Changes to a nanobody against a DUF3806 domain-containing protein

The target was a DUF3806 domain-containing protein from an Acidobacteriota bacterium.

Target sequence: MNQLKAIEENAELVINGVGRMCGVQLDYDEKSVEWLDGYIKRNRKDFDEKTVEKMTNILGSFLGECIRRNFGGEWKISENGFGIIFDSKNAVYPFAKTEKHLRNGSEDSIVGLYKMIPVVFNK

Starting nanobody, numbered sequentially along the chain: QVQLQESGGGLVQAGGSLRLSCAASGSIKNVLREGWYRQAPGKQREFVAISELGELKYAGSVKGRFTISRDNAKNTVYLQMNSLEPEDTAVYYCNVVSYPSAYWGQGTQVTVSA

Backbone model:
Amino acid sequence: MNQLKAIEENAELVINGVGRMCGVQLDYDEKSVEWLDGYIKRNRKDFDEKTVEKMTNILGSFLGECIRRNFGGEWKISENGFGIIFDSKNAVYPFAKTEKHLRNGSEDSIVGLYKMIPVVFNK
Amino acid sequence: QVQLQESGGGLVQAGGSLRLSCAASGSIKNVLREGWYRQAPGKQREFVAISELGELKYAGSVKGRFTISRDNAKNTVYLQMNSLEPEDTAVYYCNVVSYPSAYWGQGTQVTVSA
């Protein structure tokens, strides 16, 4: 699925682009999701609509890859969206969550989603 | 904000045909999946016909009778329904999935009389 290659490439842009530009070593882990949560908090109000769209794509890809690599699940398309599906009851939508964090702020925190998964989905 | 507008529903006698249309009010980027679902009274919503990454899929009960298609110039998805049966009576919903968004229409009633 060509979408998976695009997701992997976009997630690497977080590490090799945002991380390098800011002088921080990022990896696919919780510490990096926490750093990125702070990055959104510091910068979101300066982003115009085109930047929100671009940042949703690259940061949502990174968040989703952190989730998939550490908790499992699979990228899948469903009538409810494109996200990480664990089973019939348990799914998350990293792109949608990331967009809400960028637009609404900390009430829709990406690190909040990340930390919830092992507790709620028994992972 | 993009909205989906369904049309073409109504009352038809068994054996008849209808064509449902689903027009989007604007461009939806990166469409991954689009198609039609239906919900009959007292039943769960079920898929009818979808295009997912270019692959067409039909529910077994409609295969051979229903055809999904798209007119890119009009930004519209169609469901051609032939040889309609009373069991096809339902509210039909249009669905489009992209990232980051999923869109649903409000539904259109199709009633097939014996």
């Amino acid at each position: 699925m060509n979408q998976l290659k695009a997701i992997e490439e976009n997630a690497e842009l977080v590490i090799n682009g945002v991380g390098r530009m800011c002088g921080v070593q990022l990896d696919y882990d919780e510490k990096s999701v926490e750093w990125l949560d702070g990055y959104i908090k510091r910068n979101r109000k300066d982003f115009d609509e085109k930047t929100v769209e671009k940042m949703t794509n690259i940061l949502g890809s990174f968040l989703g890859e952190c989730i998939r690599r550490n908790f499992g699940g699979e990228w899948k398309i469903s009538e409810n969206g494109f996200g990480i599906i664990f089973d019939s009851k348990n799914a998350v939508y990293p792109f949608a969550k990331t967009e809400k964090h960028l637009r609404n702020g900390s009430e829709d925190s990406i690190v909040g989603l990340y930390k919830m998964i092992p507790v709620v989905f028994n992972k | 904000q993009v909205q989906l507008q369904e049309s073409g529903g109504g009352l038809v006698q068994a054996g008849g045909s209808l064509r449902l249309s689903c027009a989007a009010s604007g461009s939806i980027k990166n469409v991954l999946r689009e198609g039609w679902y239906r919900q009959a009274p007292g039943k769960q919503r079920e898929f009818v016909a979808i295009s997912e990454l270019g692959e067409l899929k039909y529910a077994g009960s409609v295969k051979g009778r229903f055809t999904i298609s798209r007119d890119n110039a009009k930004n519209t998805v169609y469901l051609q329904m032939n040889s309609l049966e009373p069991e096809d009576t339902a509210v039909y919903y249009c669905n489009v999935v992209s990232y980051p968004s999923a869109y649903w229409g409000q539904g259109t009633q199709v009633t097939v009389s014996a």

All structures and effects described here came from a structural model and remain unverified predictions.

The first mutant, with the starting design as the template, carried Asn95Ser in CDR3. Asn95 lay against the target's Glu79 and hydrogen-bonded to its backbone. Modeling suggested that, upon this change, the binder lost affinity. The mutant could not be placed reliably on the target. Serine was probably too short to reach the backbone as the asparagine amide had.

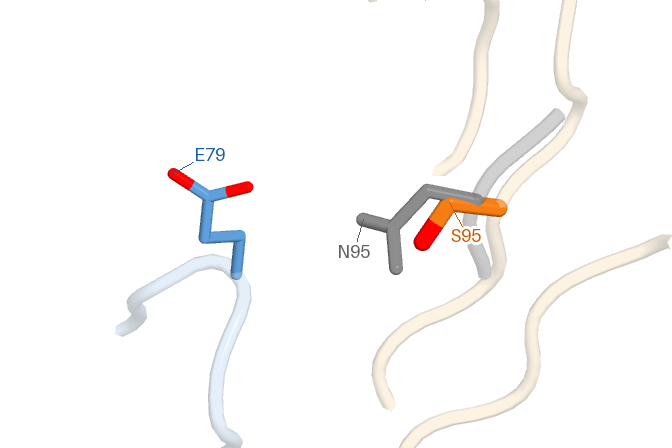
Asn95Ser beside the target's Glu79, with the old side chain in gray, the new one in orange and target residues in blue. These views use one predicted model apiece and draw its polar contacts as dashes; some don't hold up in repeat predictions, and the text doesn't count them.

Leu32Ile and Arg33Ile were made together in CDR1. Leu32 touched the target's Ile77 and Phe82, and Arg33 its Ile77 and Ser78. Carrying both changes, the modeled complex appeared less stable than the template's, and its geometry was uncertain. Isoleucine branches close to the backbone and may have fitted poorly against these target strands, at either position or both.

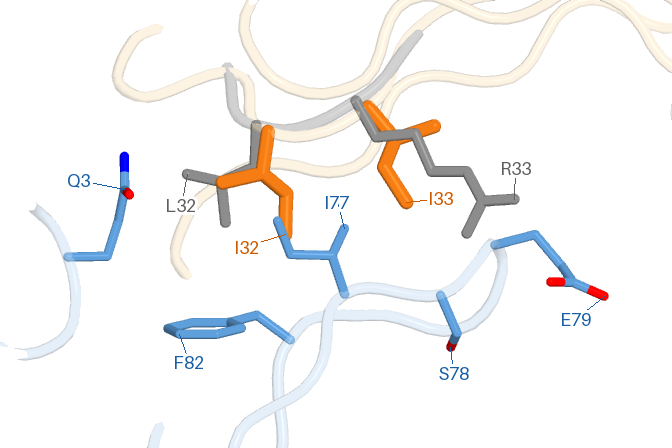
Leu32Ile and Arg33Ile, laid onto the template's pose, near the target's Ile77, Ser78 and Phe82.

The next mutant combined Leu32Trp with Leu53Glu in CDR2. Both leucines rested on the target's Ile77, and Leu32 also on Phe82. With these changes, the binder was predicted to bind less avidly. No dependable binding mode emerged. A bulky indole could have crowded this hydrophobic patch, and a carboxylate would have been costly to bury against it.

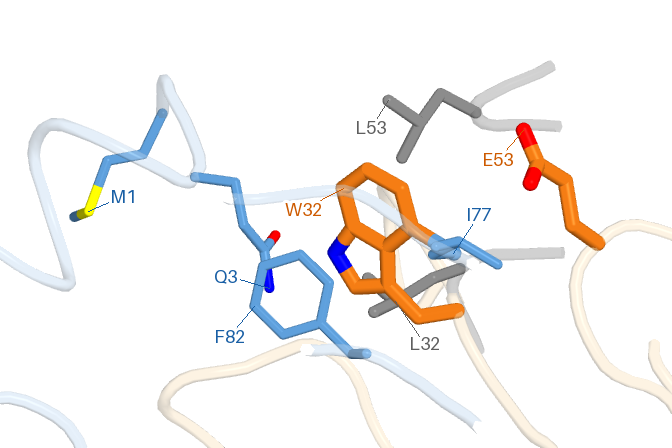
Leu32Trp and Leu53Glu near the target's Ile77 and Phe82.

Arg33Leu was paired with Tyr99Phe in CDR3. Arg33 lay along the target's Ile77 and Ser78, while Tyr99 met its Phe82 and Phe95. The pair left the predicted hold on the target looser than the template's. Again the model could not settle on a placement. Both changes removed polar groups, but without trustworthy contacts it was unclear which loss mattered.

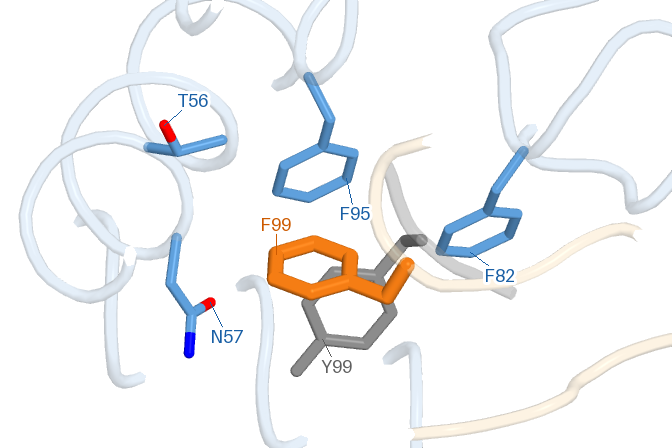
Tyr99Phe near the target's Phe82 and Phe95.

Pro100Ser changed a CDR3 residue that sat against the target's helical residues Thr56 and Phe95. Modeling suggested that the binder gained a great deal of affinity. Ser100 gave up Thr56, kept Phe95, and now touched and hydrogen-bonded to the target's Glu99. Proline has no donor to offer a carboxylate, so the small hydroxyl probably suited this spot, and removing the ring may also have let the loop settle. This mutant became the template, and in it the binder's Leu32 and Tyr99 also reached the target's Gln3.

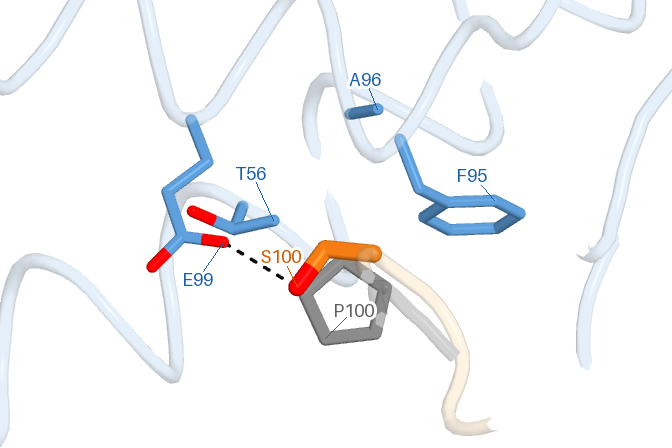
Pro100Ser near the target's Thr56, Phe95 and Glu99.

Leu32Thr replaced the leucine that touched the target's Gln3, Ile77 and Phe82. Carrying this change, the complex appeared less stable in the model than the template. Thr32 retained only Ile77. The shorter, more polar side chain apparently could not span the hydrophobic surface from Ile77 to Phe82.

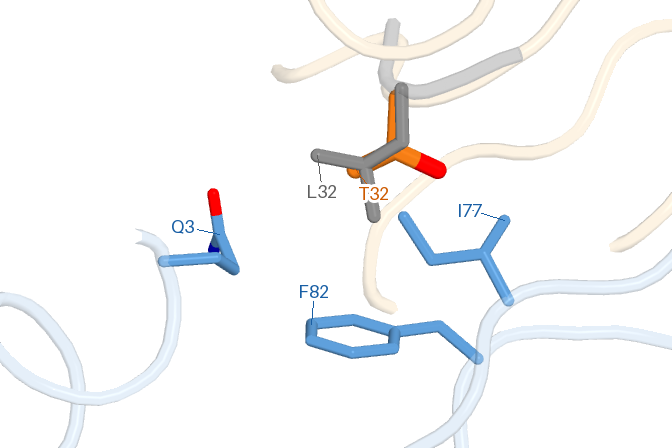
Leu32Thr near the target's Gln3, Ile77 and Phe82.

Arg33His and Ser100Asn came next. Arg33 contacted the target's Ile77 and Ser78, and Ser100 lay against its Phe95 and Glu99, hydrogen-bonding to the latter. With the pair, the binder was expected to bind less avidly. His33 kept Ile77 but lost Ser78, while Asn100 kept Phe95 and the hydrogen bond but no longer nestled against Glu99. Either the shorter reach of histidine or the extra bulk of asparagine could have been responsible.

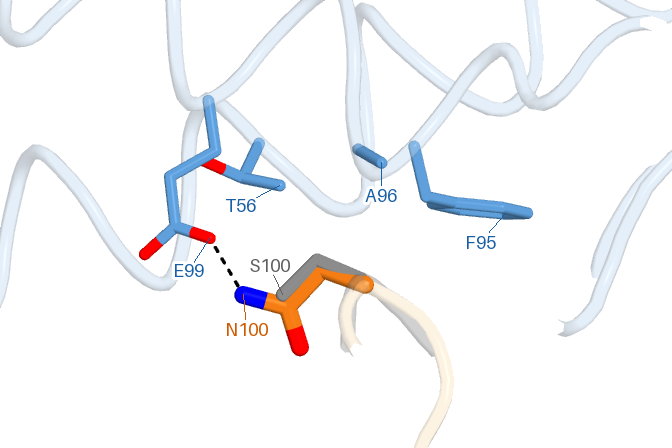
Ser100Asn near the target's Phe95 and Glu99.

Ser100Trp was tested alone, replacing the serine that touched the target's Phe95 and hydrogen-bonded to its Glu99. It left the computed hold looser than the template's. Trp100 spread across the target's Glu53, Thr56, Phe95 and Glu99, but the hydrogen bond was gone. The wider contact apparently did not repay the loss of that bond and the covering of acidic side chains.

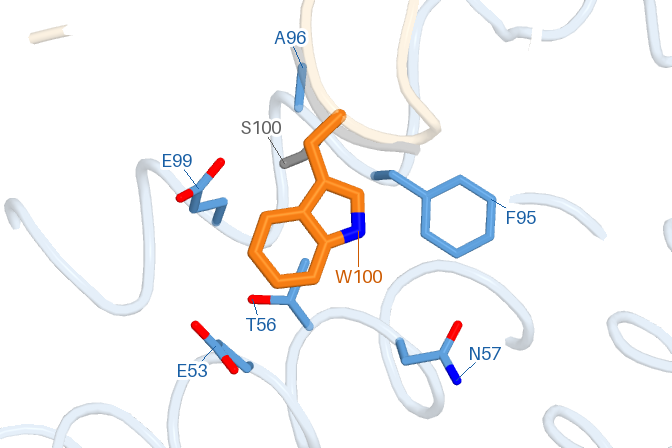
Ser100Trp near the target's Glu53, Thr56, Phe95 and Glu99.

Leu32Ile was then combined with Tyr99His. Leu32 touched the target's Gln3, Ile77 and Phe82, and Tyr99 hydrogen-bonded to Gln3 while lying against it, Phe82 and Phe95. Modeling suggested that the binder lost affinity. Ile32 held on to Ile77 and Phe82, and His99 to Phe82 alone. Both had let go of Gln3 and neither found a new partner, which probably accounted for the decline.

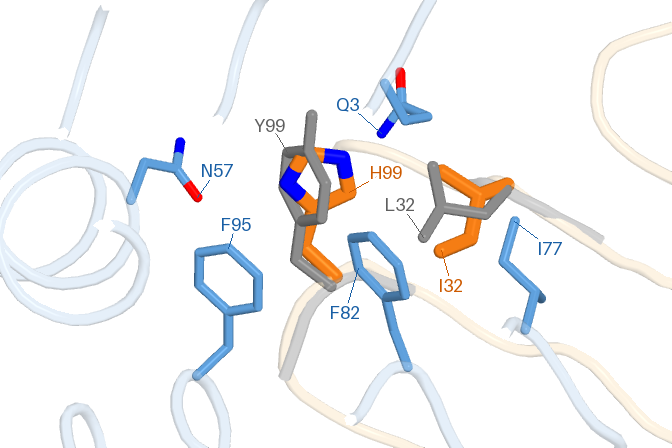
Leu32Ile and Tyr99His near the target's Gln3, Ile77, Phe82 and Phe95.

Tyr99Thr and Ala102Ile both fell in CDR3. Tyr99 engaged the target's Gln3, Phe82 and Phe95, and Ala102 sat against its loop residue Asn80. Carrying these changes, the modeled complex appeared far less stable than the template, and the binder had no well-defined position. Threonine may have failed to replace the tyrosine's contacts, or isoleucine may have crowded Asn80.

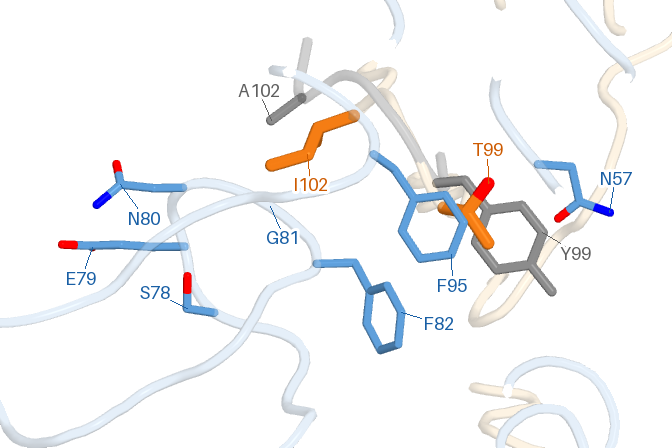
Tyr99Thr and Ala102Ile near the target's Asn80, Phe82 and Phe95.

Ser100Trp was tried again, now with Ala102His. Ser100 touched the target's Phe95 and bonded to its Glu99, and Ala102 touched its Asn80. With both changes, the binder was predicted to bind far less avidly. Trp100 made the same contacts as it had alone, while His102 met the target's Asn80 and Gly81 and hydrogen-bonded to the Asn80 backbone. The drop exceeded that for Ser100Trp alone, so histidine seemed to add a cost. Its contacts did not explain this, although a ring may have been too large for the site.

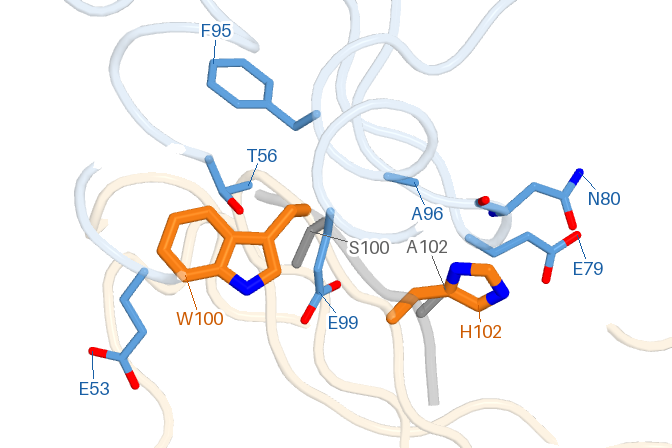
Ser100Trp and Ala102His near the target's Asn80, Phe95 and Glu99.

Lys29Pro in CDR1 was paired with Tyr99Asn. Lys29 formed a salt bridge with the target's Glu53, and Tyr99 contacted its Gln3, Phe82 and Phe95. The pair left the predicted hold about as it was. Pro29 still touched Glu53, without the charge pairing, and Asn99 kept Phe95 and hydrogen-bonded to the target's Asn57. Neither the lysine nor the aromatic ring seemed essential, though a gain and a loss could have canceled. The template was kept.

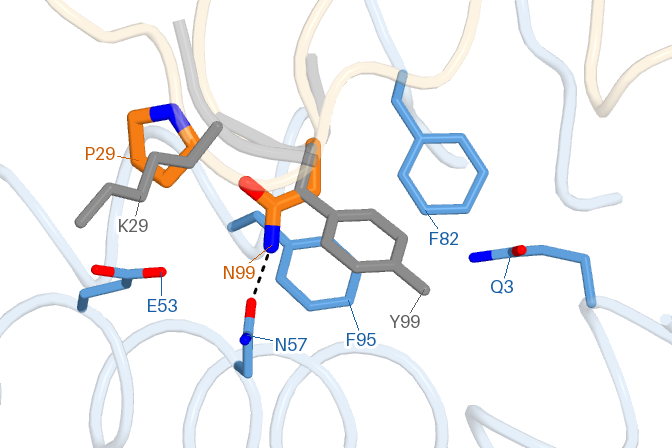
Lys29Pro and Tyr99Asn near the target's Glu53, Asn57 and Phe95.

Val97Leu lengthened a CDR3 side chain that rested on the target's Glu79 and Gly81. Modeling suggested that the binder lost much of its affinity. Leu97 touched only Gly81, and the losses spread: the binder's Arg33 left Ile77 and Ser78, and its framework residue Tyr37 left Glu79. Glycine allows a very close approach, and the extra carbon probably pushed the binder away from this whole stretch.

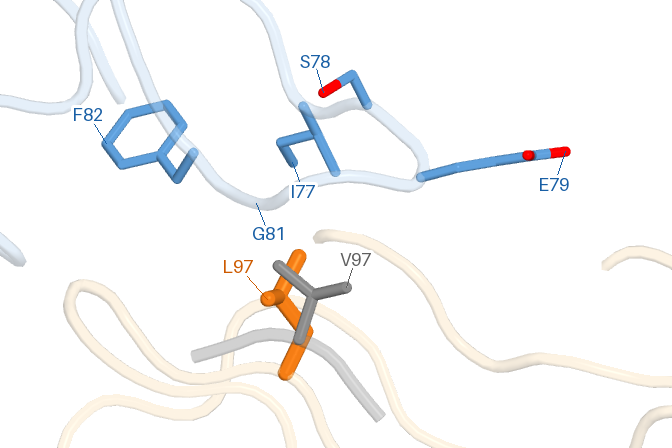
Val97Leu near the target's Ile77, Ser78, Glu79 and Gly81.

Lys29Pro was next combined with Ser101Arg in CDR3. Lys29 paired with the target's Glu53, whereas Ser101 only grazed its Glu99. Carrying these changes, the complex appeared more stable in the model than the template. Pro29 again lay against Glu53, and Arg101 formed a salt bridge with Glu99, despite approaching the like charge of the target's Arg103. The new bridge was a plausible source of the gain, but proline might also have helped by stiffening CDR1. Both changes went into the template.

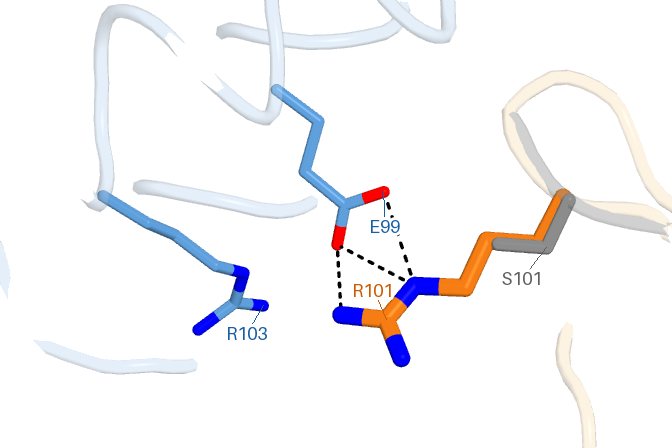
Ser101Arg near the target's Glu99 and Arg103.

Asn30Val and Arg101Tyr followed. Asn30 in CDR1 made only fleeting contact with the target's Asn57, and Arg101 bridged to its Glu99 close to Arg103. With the pair, the binder was expected to bind less avidly. Val30 found no lasting partner, and Tyr101 simply leaned on Glu99. The binder's Ser100 also traded its packing against the target's Phe95 for a hydrogen bond to that residue's backbone. The salt bridge may have been lost without enough new contact in return, though valine could have contributed.

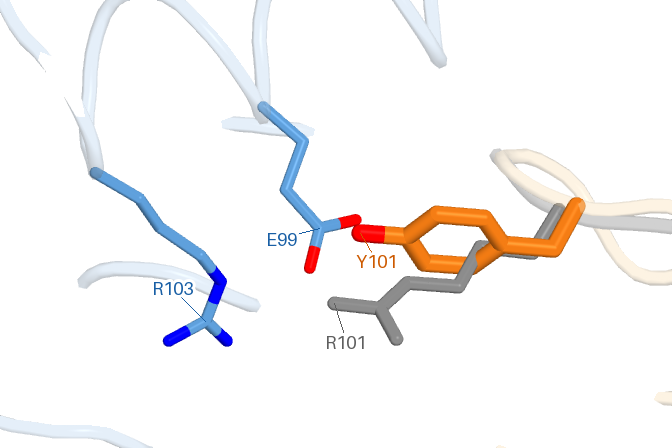
Arg101Tyr near the target's Glu99 and Arg103.

Tyr99Arg was made with Arg101Phe. In this template, Tyr99 hydrogen-bonded to the target's Gln3 and touched its Asn57, Phe82 and Phe95, while Arg101 paired with its Glu99. The changes left the predicted hold tighter than the template's. Arg99 kept Asn57 and Phe95 and formed a salt bridge with the target's Glu53, which had lost its lysine partner earlier. Phe101 lay across the target's Ala96, Glu99 and Lys100, and Ser100 stopped packing against Glu99 but kept its hydrogen bond. The positive charge had in effect moved away from the target's Arg103 and toward Glu53, and a ring now covered more of the helix. Either could have helped, and both changes were kept.

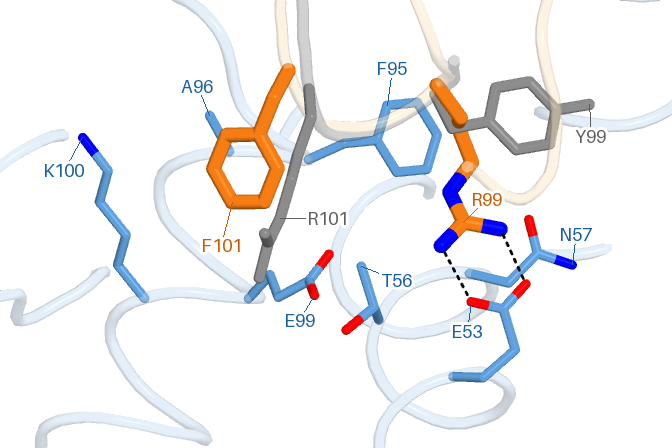
Tyr99Arg and Arg101Phe near the target's Glu53, Asn57, Phe95, Ala96, Glu99 and Lys100.

That mutant was the best design overall. It differed from the start by Lys29Pro, Tyr99Arg, Pro100Ser and Ser101Phe, and was predicted to bind far better, with a confidently modeled interface.

Final sequence: QVQLQESGGGLVQAGGSLRLSCAASGSIPNVLREGWYRQAPGKQREFVAISELGELKYAGSVKGRFTISRDNAKNTVYLQMNSLEPEDTAVYYCNVVSRSFAYWGQGTQVTVSA

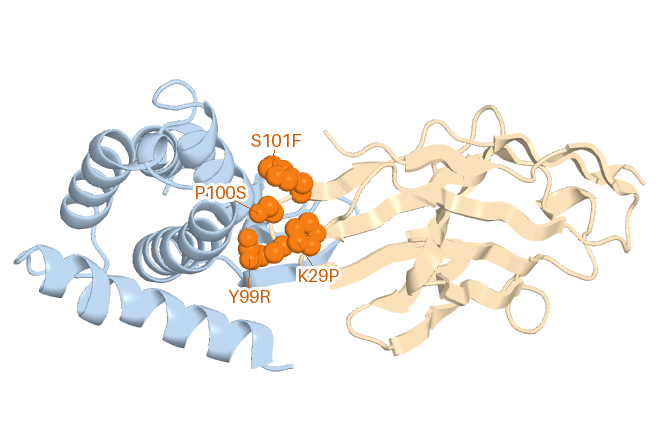
The whole final complex, with the target in pale blue, the binder in pale orange and the side chains that differ from the start as orange spheres.

Along the target's strands and loop from Ile77 to Phe82, the predictions favored keeping the original close fit. The binder's Leu32 covered Ile77 and Phe82, with Arg33, Glu52 and Leu53 also gathered around Ile77. Its Asn95 bonded to the Glu79 backbone, with Tyr37 and Trp104 alongside, and the compact Val97 and Ala102 fitted against the target's Glu79 to Gly81. The predictions argued against shortening binder residues 32 or 95 and against enlarging 97 or, less certainly, 102. Every mutant that replaced Arg33 also fared worse, though always alongside another change.

On the target's helices, the predictions most clearly favored a small hydrogen-bond donor at binder position 100, facing the target's Glu99, over proline or tryptophan. They also favored, as a pair, a long cation at binder position 99 to reach the target's Glu53 and a nonpolar ring at 101 across its Ala96, Glu99 and Lys100. The target's Glu53 also accepted a hydrogen bond from Asn30 in the final design, where proline stood at binder position 29. Added bulk that displaced an existing hydrogen bond or crowded the target's loop was disfavored, even when it touched more of the target.